Researcher: The surface this antibody covers has two parts: an edge strand around Asn31 to Ile37, and the helix near the end of the chain, from Leu144 to Leu156. The strand and the greasy helix positions offer Ile32, Ile37, Ile147 and Leu156, while Glu151, Glu154 and Glu155 make the helix strongly acidic. The target is a bacterial SUF system NifU family protein, which helps assemble iron-sulfur clusters.

Target sequence: MELDNINSLYNDILIEHYQRPFNKKIIENYNIKQEGINPSCGDELELYLKINNQKVEDLSFQGKGCSVSIASASIMCYLISTLKEYNIKDIKDLIDNIIDYIKGKIEYENIFNENFRELKQEFQDLLALKDIYKIPVRLKCALLSWITLKEILEELT

Starting antibody, HC then LC: VH: QVQLVQSGAEVKKPGASVKVSCKASGYTFTNYAMHWVRQAPGQRLEWMGWIIIGIDITRYSQKFQDRVTITRDTSTTTAYMELSSLRSEDTAVYYCALGERKEVHTPIDIWGQGTMVTVSS VL: DIVMTQSPDSLAVSLGERATINCKSSQSVFLSIIQRNLLAWYQQKPGQPPNLLIYWASTRASGVPDRFSGSGSGTDFTLTISSLQAEDVAVYYCHQYLKRPHTFGGGTKVEIK

Backbone model:
Amino acid sequence: MELDNINSLYNDILIEHYQRPFNKKIIENYNIKQEGINPSCGDELELYLKINNQKVEDLSFQGKGCSVSIASASIMCYLISTLKEYNIKDIKDLIDNIIDYIKGKIEYENIFNENFRELKQEFQDLLALKDIYKIPVRLKCALLSWITLKEILEELT
Amino acid sequence: QVQLVQSGAEVKKPGASVKVSCKASGYTFTNYAMHWVRQAPGQRLEWMGWIIIGIDITRYSQKFQDRVTITRDTSTTTAYMELSSLRSEDTAVYYCALGERKEVHTPIDIWGQGTMVTVSS
Amino acid sequence: DIVMTQSPDSLAVSLGERATINCKSSQSVFLSIIQRNLLAWYQQKPGQPPNLLIYWASTRASGVPDRFSGSGSGTDFTLTISSLQAEDVAVYYCHQYLKRPHTFGGGTKVEIK
Repeated sequence: MELDNINSLYNDILIEHYQRPFNKKIIENYNIKQEGINPSCGDELELYLKINNQKVEDLSFQGKGCSVSIASASIMCYLISTLKEYNIKDIKDLIDNIIDYIKGKIEYENIFNENFRELKQEFQDLLALKDIYKIPVRLKCALLSWITLKEILEELT
Repeated sequence: QVQLVQSGAEVKKPGASVKVSCKASGYTFTNYAMHWVRQAPGQRLEWMGWIIIGIDITRYSQKFQDRVTITRDTSTTTAYMELSSLRSEDTAVYYCALGERKEVHTPIDIWGQGTMVTVSS
Repeated sequence: DIVMTQSPDSLAVSLGERATINCKSSQSVFLSIIQRNLLAWYQQKPGQPPNLLIYWASTRASGVPDRFSGSGSGTDFTLTISSLQAEDVAVYYCHQYLKRPHTFGGGTKVEIK
């Protein structure tokens, strides 16, 4: 099963994001776009951002591929869209921590340092990506959207 | 038809500043990044920096960070590069150039005609 | 900074013969999210701006003749002119656009032998 997580609650979160993906569309007023591909699974992704005053006003995606890649992109767009008051430099730092979490290098609690501590309660959809790294093919699927966004923000910061 | 037209040649003394303009036409100015690249006589091309027009974000080569300012005016579809504290080694042709997409990693495709800046005492 | 090193500095080739220009980067120029090497080749004739020949290491730009091809990956790249024409006399530059500052090679002057 492509959408399979050890905890049944987390599996419901993945299914929700796959079946009703957040912001899976092309936003009208984007000023940055970026392709992301994962040849291992045939995943294809395109991110659309509206950047204003060094903040992310809107974030959306189009894509095709495995259900994990779609669900992960939906989770990303959902969570990052709540960060409209954060500078893109801070968002890039948060993305770095989230990528390490998905890779299994840090625990969920360790994503949120002093600058992000208020996000711990609101970012719990990330728990749906817990232990994905244990299946290497799924890891690449789960990371695609996040590393694509990181690349954009790296160039803007 | 996409076109980048630069201001004319300039002769400057050491310590002065120069401001080169680049007028864009034939495309949506705010959808693209504009690069500035220079070439001293007989030397390689040297990237100076860029501006992502639509979001007004500039990034400079560290070599020029303290002396270069890149700006744009969306109402006139014109970009500017100002280089201050000029030295004789700043004698070069200065190009504006266009990356064609809203992506952050696009090759430079369309170039302005170049602006010769000569710095001599 | 990613240093771009071209060889040779100059090259003399008979009309109709193959010209081969090498470019080495000090770091990989591969971008995994798009599976492309962000390496371009430019042709520059005296008094003119550069003209884009190749991007993504091997993709020919629009209007560029079939005799121009690019190859390589990671850090080692080659521009090949399969059958040199008189109008191909120029200086050729490789260019990486992965990491700031975007850097150019030192150039290779191609002449008729």

How should I read what follows, and what holds the starting complex together?

Modeller: Both the structures and the gains or losses are computed from modelled interfaces; nothing here is measured. Residues are numbered sequentially along each chain. In the starting model, HC reaches the strand through Ile52, Ile55, Lys102 and Val104, and the helix end through Arg59 and His105. LC adds Leu31, Ile33, Ile34 and Gln35 from CDR-L1, and Arg100 from CDR-L3. This antibody is the first template.

Researcher: Trial 1 is LC L31R, in CDR-L1. What happens?

Modeller: A large predicted loss, so the template stays. Leu31 packs against the target's Glu151. With arginine there, the model no longer places the antibody with confidence, so no replacement contact can be read. A positive charge facing a glutamate might seem suitable, and the contacts don't explain why it fails.

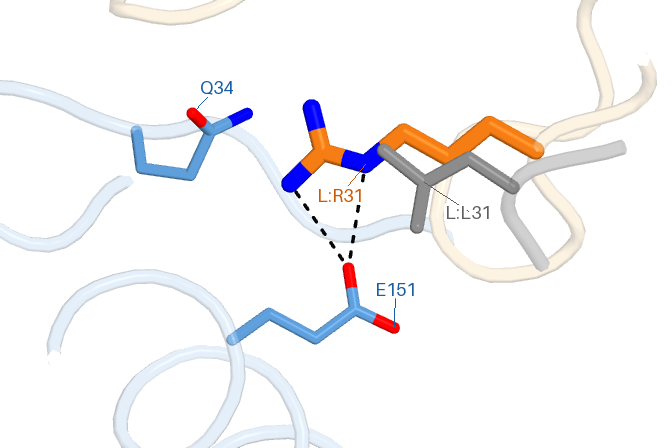
Close-up of LC L31R near the target's Gln34 and Glu151, with the old side chain gray, the new one orange and the target blue. Here and below, any dashes link polar atoms that lie close in one sampled model; the text counts only contacts that most of the models share.

Researcher: Trial 2 is HC I55N + LC L31I + LC I33T, spanning CDR-H2 and CDR-L1. How does the set do?

Modeller: The prediction is again a large loss, and none of the three is kept. HC Ile55 sits among the target's Asn31, Ile32, Ile51 and Leu156. LC Leu31 touches Glu151, and LC Ile33 packs on Gln34, Ile147, Thr148 and Glu151 while its backbone pairs with that of Ile37. The changed complex has no reliable placement. Putting polar asparagine into HC's greasy contact is a plausible cause, but the trial can't separate the three.

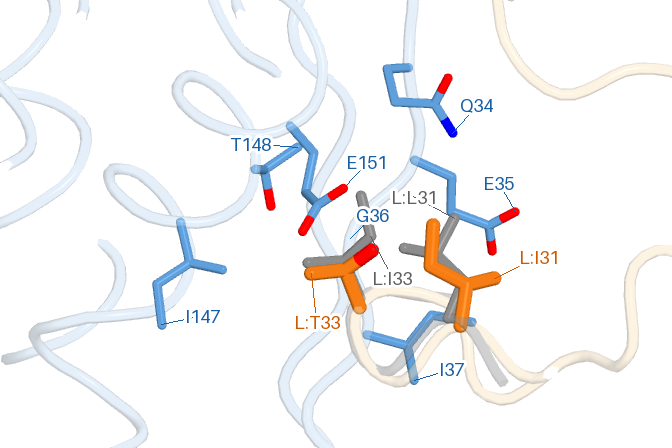
Close-up of LC I33T and L31I, with the target's Gln34, Glu35, Gly36, Ile37, Ile147, Thr148 and Glu151.

Researcher: Trial 3 is LC L31H + Q35S + R100E, two changes in CDR-L1 and one in CDR-L3. Does the template change?

Modeller: No, this is another large predicted loss. In the template, Gln35 packs on the target's Ile37 and Pro39, and Leu31 on Glu151. Arg100 forms a salt bridge with Glu155 and hydrogen-bonds to the backbone of Glu155 and Thr157. Confidence in the complex disappears with the three mutations. R100E would set acid against acid, which probably hurts, though its share is not isolated.

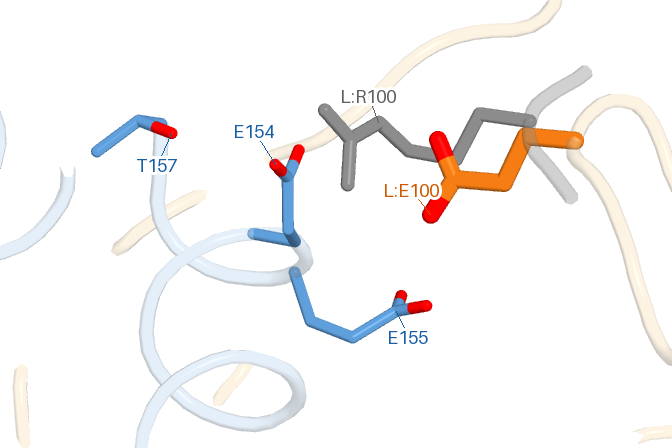
Close-up of LC R100E beside the target's Glu154, Glu155 and Thr157.

Researcher: Trial 4 returns to CDR-L1 with LC L31F alone. What does the ring do?

Modeller: It brings a predicted loss, though not a large one, and the template is unchanged. Phe31 still packs on the target's Glu151, as Leu31 does. Nearby, however, HC His105 no longer packs on Glu151, and LC Ile33 no longer touches Gln34. The bulkier ring may disturb its neighbors.

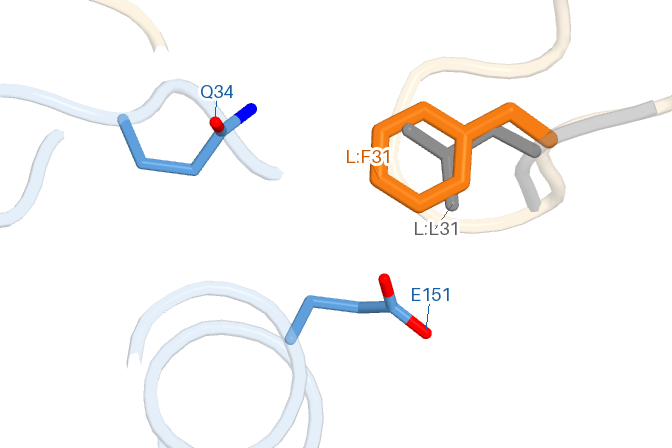
Close-up of LC L31F with the target's Gln34 and Glu151.

Researcher: Trial 5 is LC I33D, also in CDR-L1. Where does that land?

Modeller: At a large predicted loss; Ile33 remains. That isoleucine packs on the target's Gln34, Ile147, Thr148 and Glu151, and its backbone pairs with Ile37. With aspartate, the model finds no dependable arrangement. A negative charge next to Glu151 and greasy Ile147 is a likely reason.

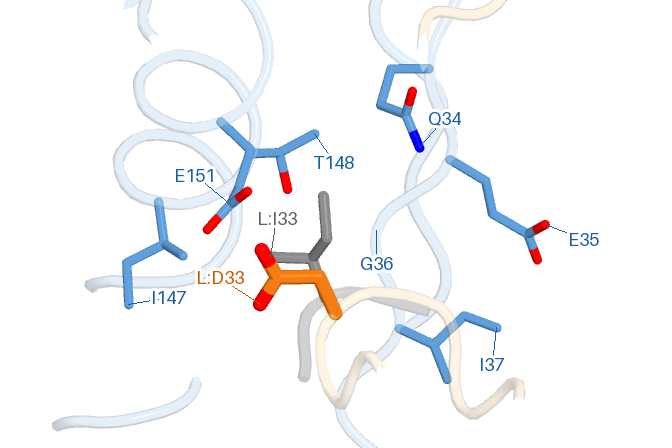
Close-up of LC I33D around the target's Gln34, Glu35, Gly36, Ile37, Ile147, Thr148 and Glu151.

Researcher: Trial 6 combines HC I52S + HC R59E in CDR-H2 with LC L98I in CDR-L3. What is the result?

Modeller: A large loss is predicted, and the template holds. HC Ile52 packs on the target's Ile32. HC Arg59 packs on Thr157 and hydrogen-bonds to the backbone of Leu156 and Thr157. LC Leu98 makes only marginal contact with Glu155. None of these contacts can be traced in the new model, whose placement is uncertain. Reversing Arg59's charge near the acidic helix is a reasonable suspect, but the mutations were tested together.

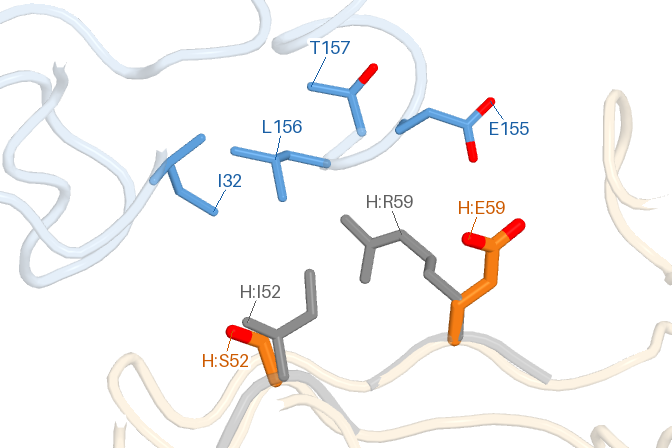
Close-up of HC R59E and I52S laid onto the earlier design's pose, with the target's Ile32, Glu155, Leu156 and Thr157.

Researcher: Trial 7 is HC H105R, in CDR-H3. How does it compare?

Modeller: It gives a predicted gain, and Arg105 enters the template. His105 hydrogen-bonds to the target's Glu151 and packs on Glu151 and Glu155. Arg105 keeps the packing, forms salt bridges with both glutamates and hydrogen-bonds to the backbone of Glu151. Around it, HC Trp50 now packs on Glu155, Ile57 on Gln54 and Val104 on Leu156. Arginine's firm positive charge likely suits this acidic patch better than histidine.

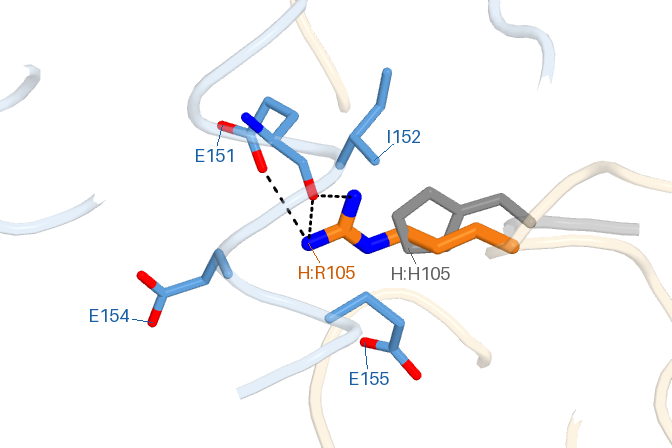
Close-up of HC H105R with the target's Glu151, Ile152, Glu154 and Glu155.

Researcher: Trial 8 is HC I52Y + HC V104L + LC I33N, in CDR-H2, CDR-H3 and CDR-L1. Is this set kept?

Modeller: Yes, all three join the template on a further predicted gain. HC Tyr52 still packs on the target's Ile32 and adds a hydrogen bond to the backbone of Asn31. HC Leu104 keeps Val104's contacts with Ile32, Ile152, Glu155 and Leu156. LC Asn33 retains the backbone pairing with Ile37 and the packing on Ile147, and trades contacts with Gln34 and Glu151 for a hydrogen bond to Thr148. Elsewhere, HC Glu103 gains a salt bridge with Lys33, and HC Ile57 touches Leu156. Tyrosine's mix of ring and hydroxyl may help, but the credit is shared.

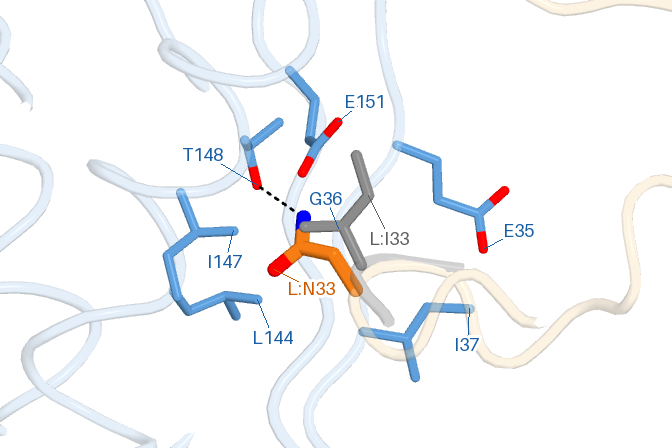
Close-up of LC I33N with the target's Glu35, Gly36, Ile37, Leu144, Ile147, Thr148 and Glu151.

Researcher: Trial 9 is HC R59K + LC I34L + LC H102Y, in CDR-H2, CDR-L1 and CDR-L3. What do the predictions say?

Modeller: They show a gain, and the template takes on all three. HC Lys59 keeps Arg59's hydrogen bonds to the backbone of the target's Leu156 and Thr157, and now packs on both residues. LC Leu34 packs on Glu35, just as Ile34 did. LC His102 had only grazed Glu155, whereas Tyr102 hydrogen-bonds to it. That new polar contact may contribute, though no mutation here is tested alone.

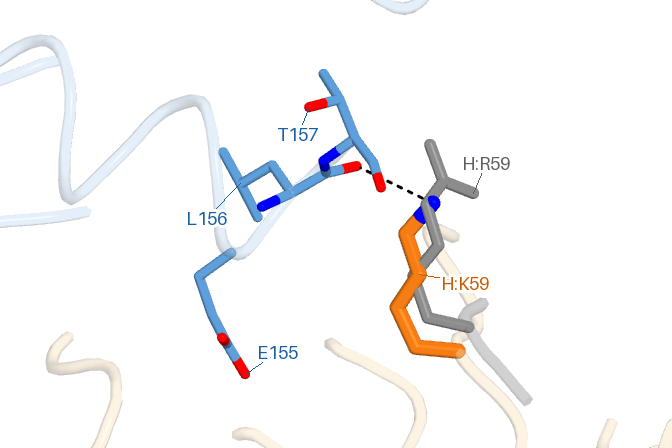
Close-up of HC R59K with the target's Glu155, Leu156 and Thr157.

Researcher: Trial 10 is HC W50H + HC K102Q + LC N33W, in CDR-H2, CDR-H3 and CDR-L1. How does the template respond?

Modeller: With a large predicted loss, so it stays as it was. HC Trp50 packs on and hydrogen-bonds to the target's Glu155; His50 hardly meets it. HC Gln102 keeps Lys102's hydrogen bond to the backbone of Tyr30 and the backbone pairing with Lys33, but loses the packing on Tyr30 and Asn31. LC Trp33 gains contacts with Gln34, Glu35 and Glu151, including a hydrogen bond to Glu151. Meanwhile HC Tyr52 leaves Asn31 and Ile32 for Glu155 and Leu156, and Lys59 drops its bond to the backbone of Leu156. The loss of HC contacts may outweigh what Trp33 adds, but the blame can't be divided.

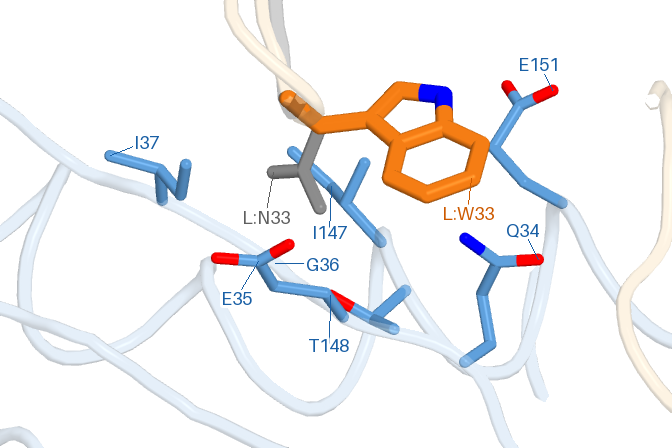
Close-up of LC N33W with the target's Gln34, Glu35, Gly36, Ile37, Ile147, Thr148 and Glu151.

Researcher: Trial 11 is HC I57F + HC K102I + LC L34V, in the same three loops. What changes?

Modeller: The predicted loss is large, and nothing is carried forward. HC Ile102 still packs on the target's Tyr30 and touches Lys33, but both of Lys102's hydrogen bonds, to the backbone of Tyr30 and between backbones at Lys33, are gone. HC Phe57 keeps Leu156 but swaps Gln54 for Thr157. LC Val34 still packs on Glu35, where LC Arg36 gains a salt bridge. HC Trp50, Ile55 and Lys59 each lose a contact. Isoleucine's side chain cannot hydrogen-bond, which may matter at 102, but the three changes came together.

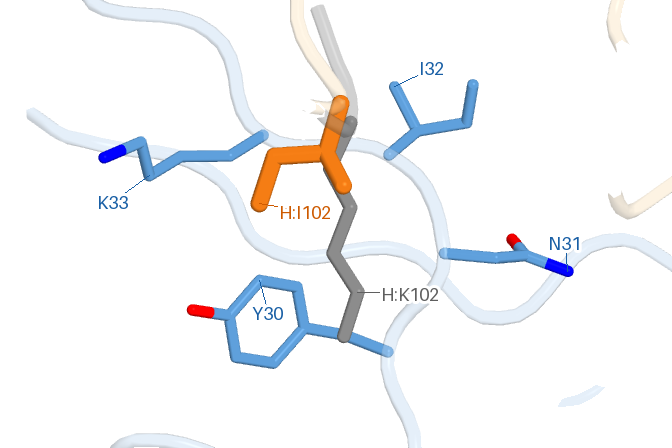
Close-up of HC K102I with the target's Tyr30, Asn31, Ile32 and Lys33.

Researcher: Trial 12 is LC N33Q, in CDR-L1. Better or worse?

Modeller: Neither clearly: the prediction is about level, and Asn33 stays. Gln33 keeps the backbone pairing with the target's Ile37 and the packing on Ile147. It gives up Asn33's hydrogen bond to Thr148, but packs on Thr148 and Glu151 and hydrogen-bonds to the backbone of Glu35. The exchanged contacts may simply balance.

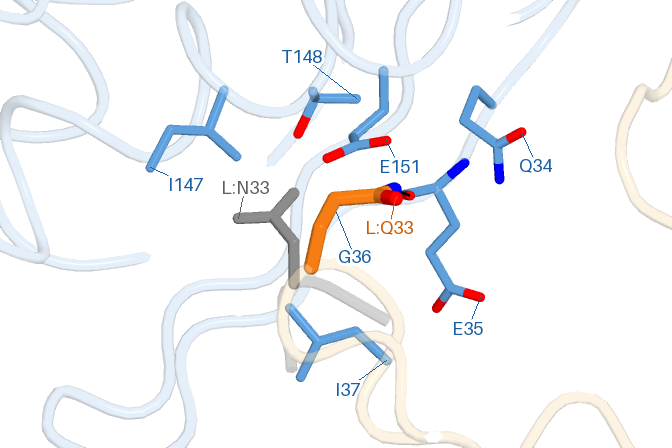
Close-up of LC N33Q with the target's Gln34, Glu35, Gly36, Ile37, Ile147, Thr148 and Glu151.

Researcher: Trial 13 is LC N33V, at the same position. And this one?

Modeller: No meaningful predicted change, so the template again keeps Asn33. Val33 preserves the backbone pairing with Ile37 and packs on the target's Ile147, Thr148 and Glu151, without the hydrogen bond to Thr148. Greasy packing seems able to stand in for that bond.

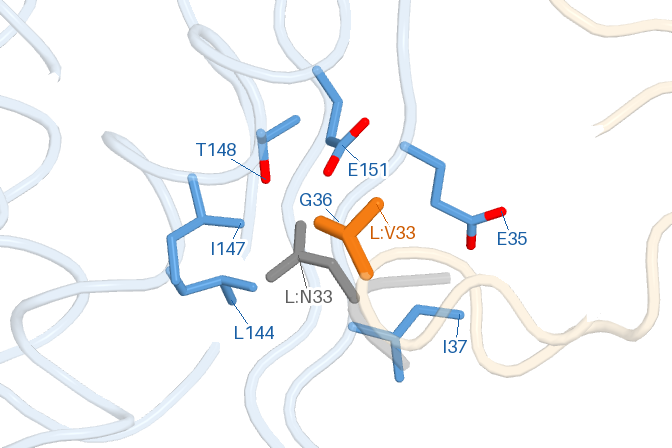
Close-up of LC N33V with the target's Glu35, Gly36, Ile37, Leu144, Ile147, Thr148 and Glu151.

Researcher: Trial 14 is HC E103P, in CDR-H3. What follows?

Modeller: A large predicted loss; Glu103 remains. Glu103 packs on and forms a salt bridge with the target's Lys33, while Pro103 only skims Lys33 and Gln34. Next door, Lys102 loses its backbone pairing with Lys33, and Ile55 loses Ile32. Proline has no charge to offer Lys33, a likely part of the cost.

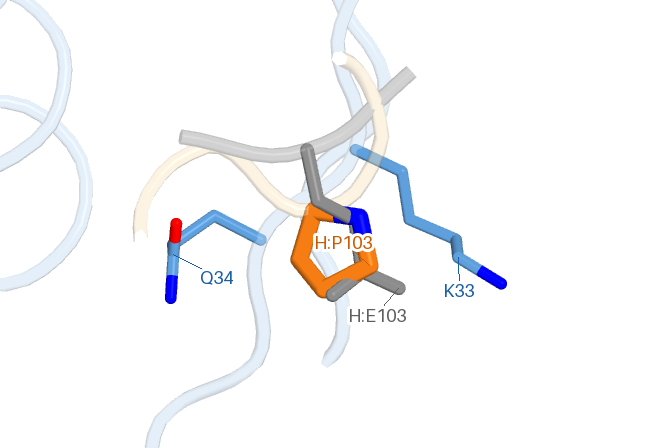
Close-up of HC E103P with the target's Lys33 and Gln34.

Researcher: Which design is the overall best?

Modeller: The template standing since trial 9, with HC I52Y + R59K + V104L + H105R and LC I33N + I34L + H102Y. Against the starting antibody, it shows a large predicted gain.

Final antibody, HC then LC: VH: QVQLVQSGAEVKKPGASVKVSCKASGYTFTNYAMHWVRQAPGQRLEWMGWIYIGIDITKYSQKFQDRVTITRDTSTTTAYMELSSLRSEDTAVYYCALGERKELRTPIDIWGQGTMVTVSS VL: DIVMTQSPDSLAVSLGERATINCKSSQSVFLSNLQRNLLAWYQQKPGQPPNLLIYWASTRASGVPDRFSGSGSGTDFTLTISSLQAEDVAVYYCHQYLKRPYTFGGGTKVEIK

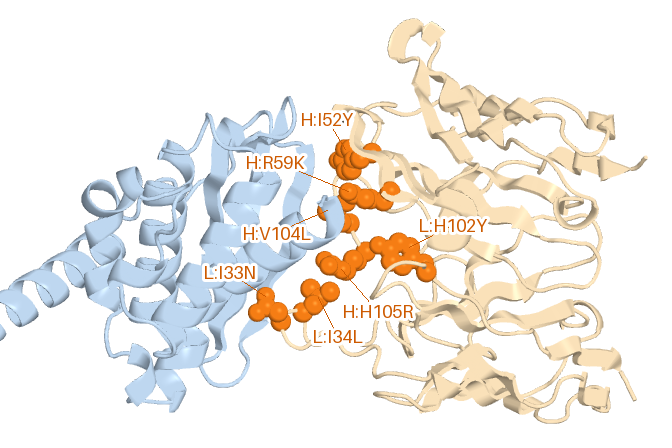
The whole final complex, target pale blue and antibody pale orange, with the side chains that differ from the start as orange spheres.

Researcher: So what does this target want from a binder?

Modeller: Above all, the predictions favor positive charge toward the acidic helix. HC Arg105 is the clearest case, since it was tested alone. LC Arg100 and a basic residue at HC 59, either arginine or lysine, fit the same pattern, and acids at those two positions appear only in losing sets. HC Trp50 and LC Tyr102 add hydrogen bonds to Glu155.

At the strand, the predictions favor keeping HC Glu103 opposite Lys33, and a lysine at HC 102, though its replacements were never tested alone. Greasy or aromatic side chains suit Ile32 and Leu156: Tyr52, Ile55, Ile57 and Leu104 on HC.

On LC, position 31 favors leucine; arginine and phenylalanine each lose alone. Position 33 is more tolerant: asparagine, glutamine and valine come out about equal, all keeping the backbone pairing with Ile37, but aspartate is best avoided. Threonine and tryptophan there remain unresolved, because they were tried only alongside other mutations.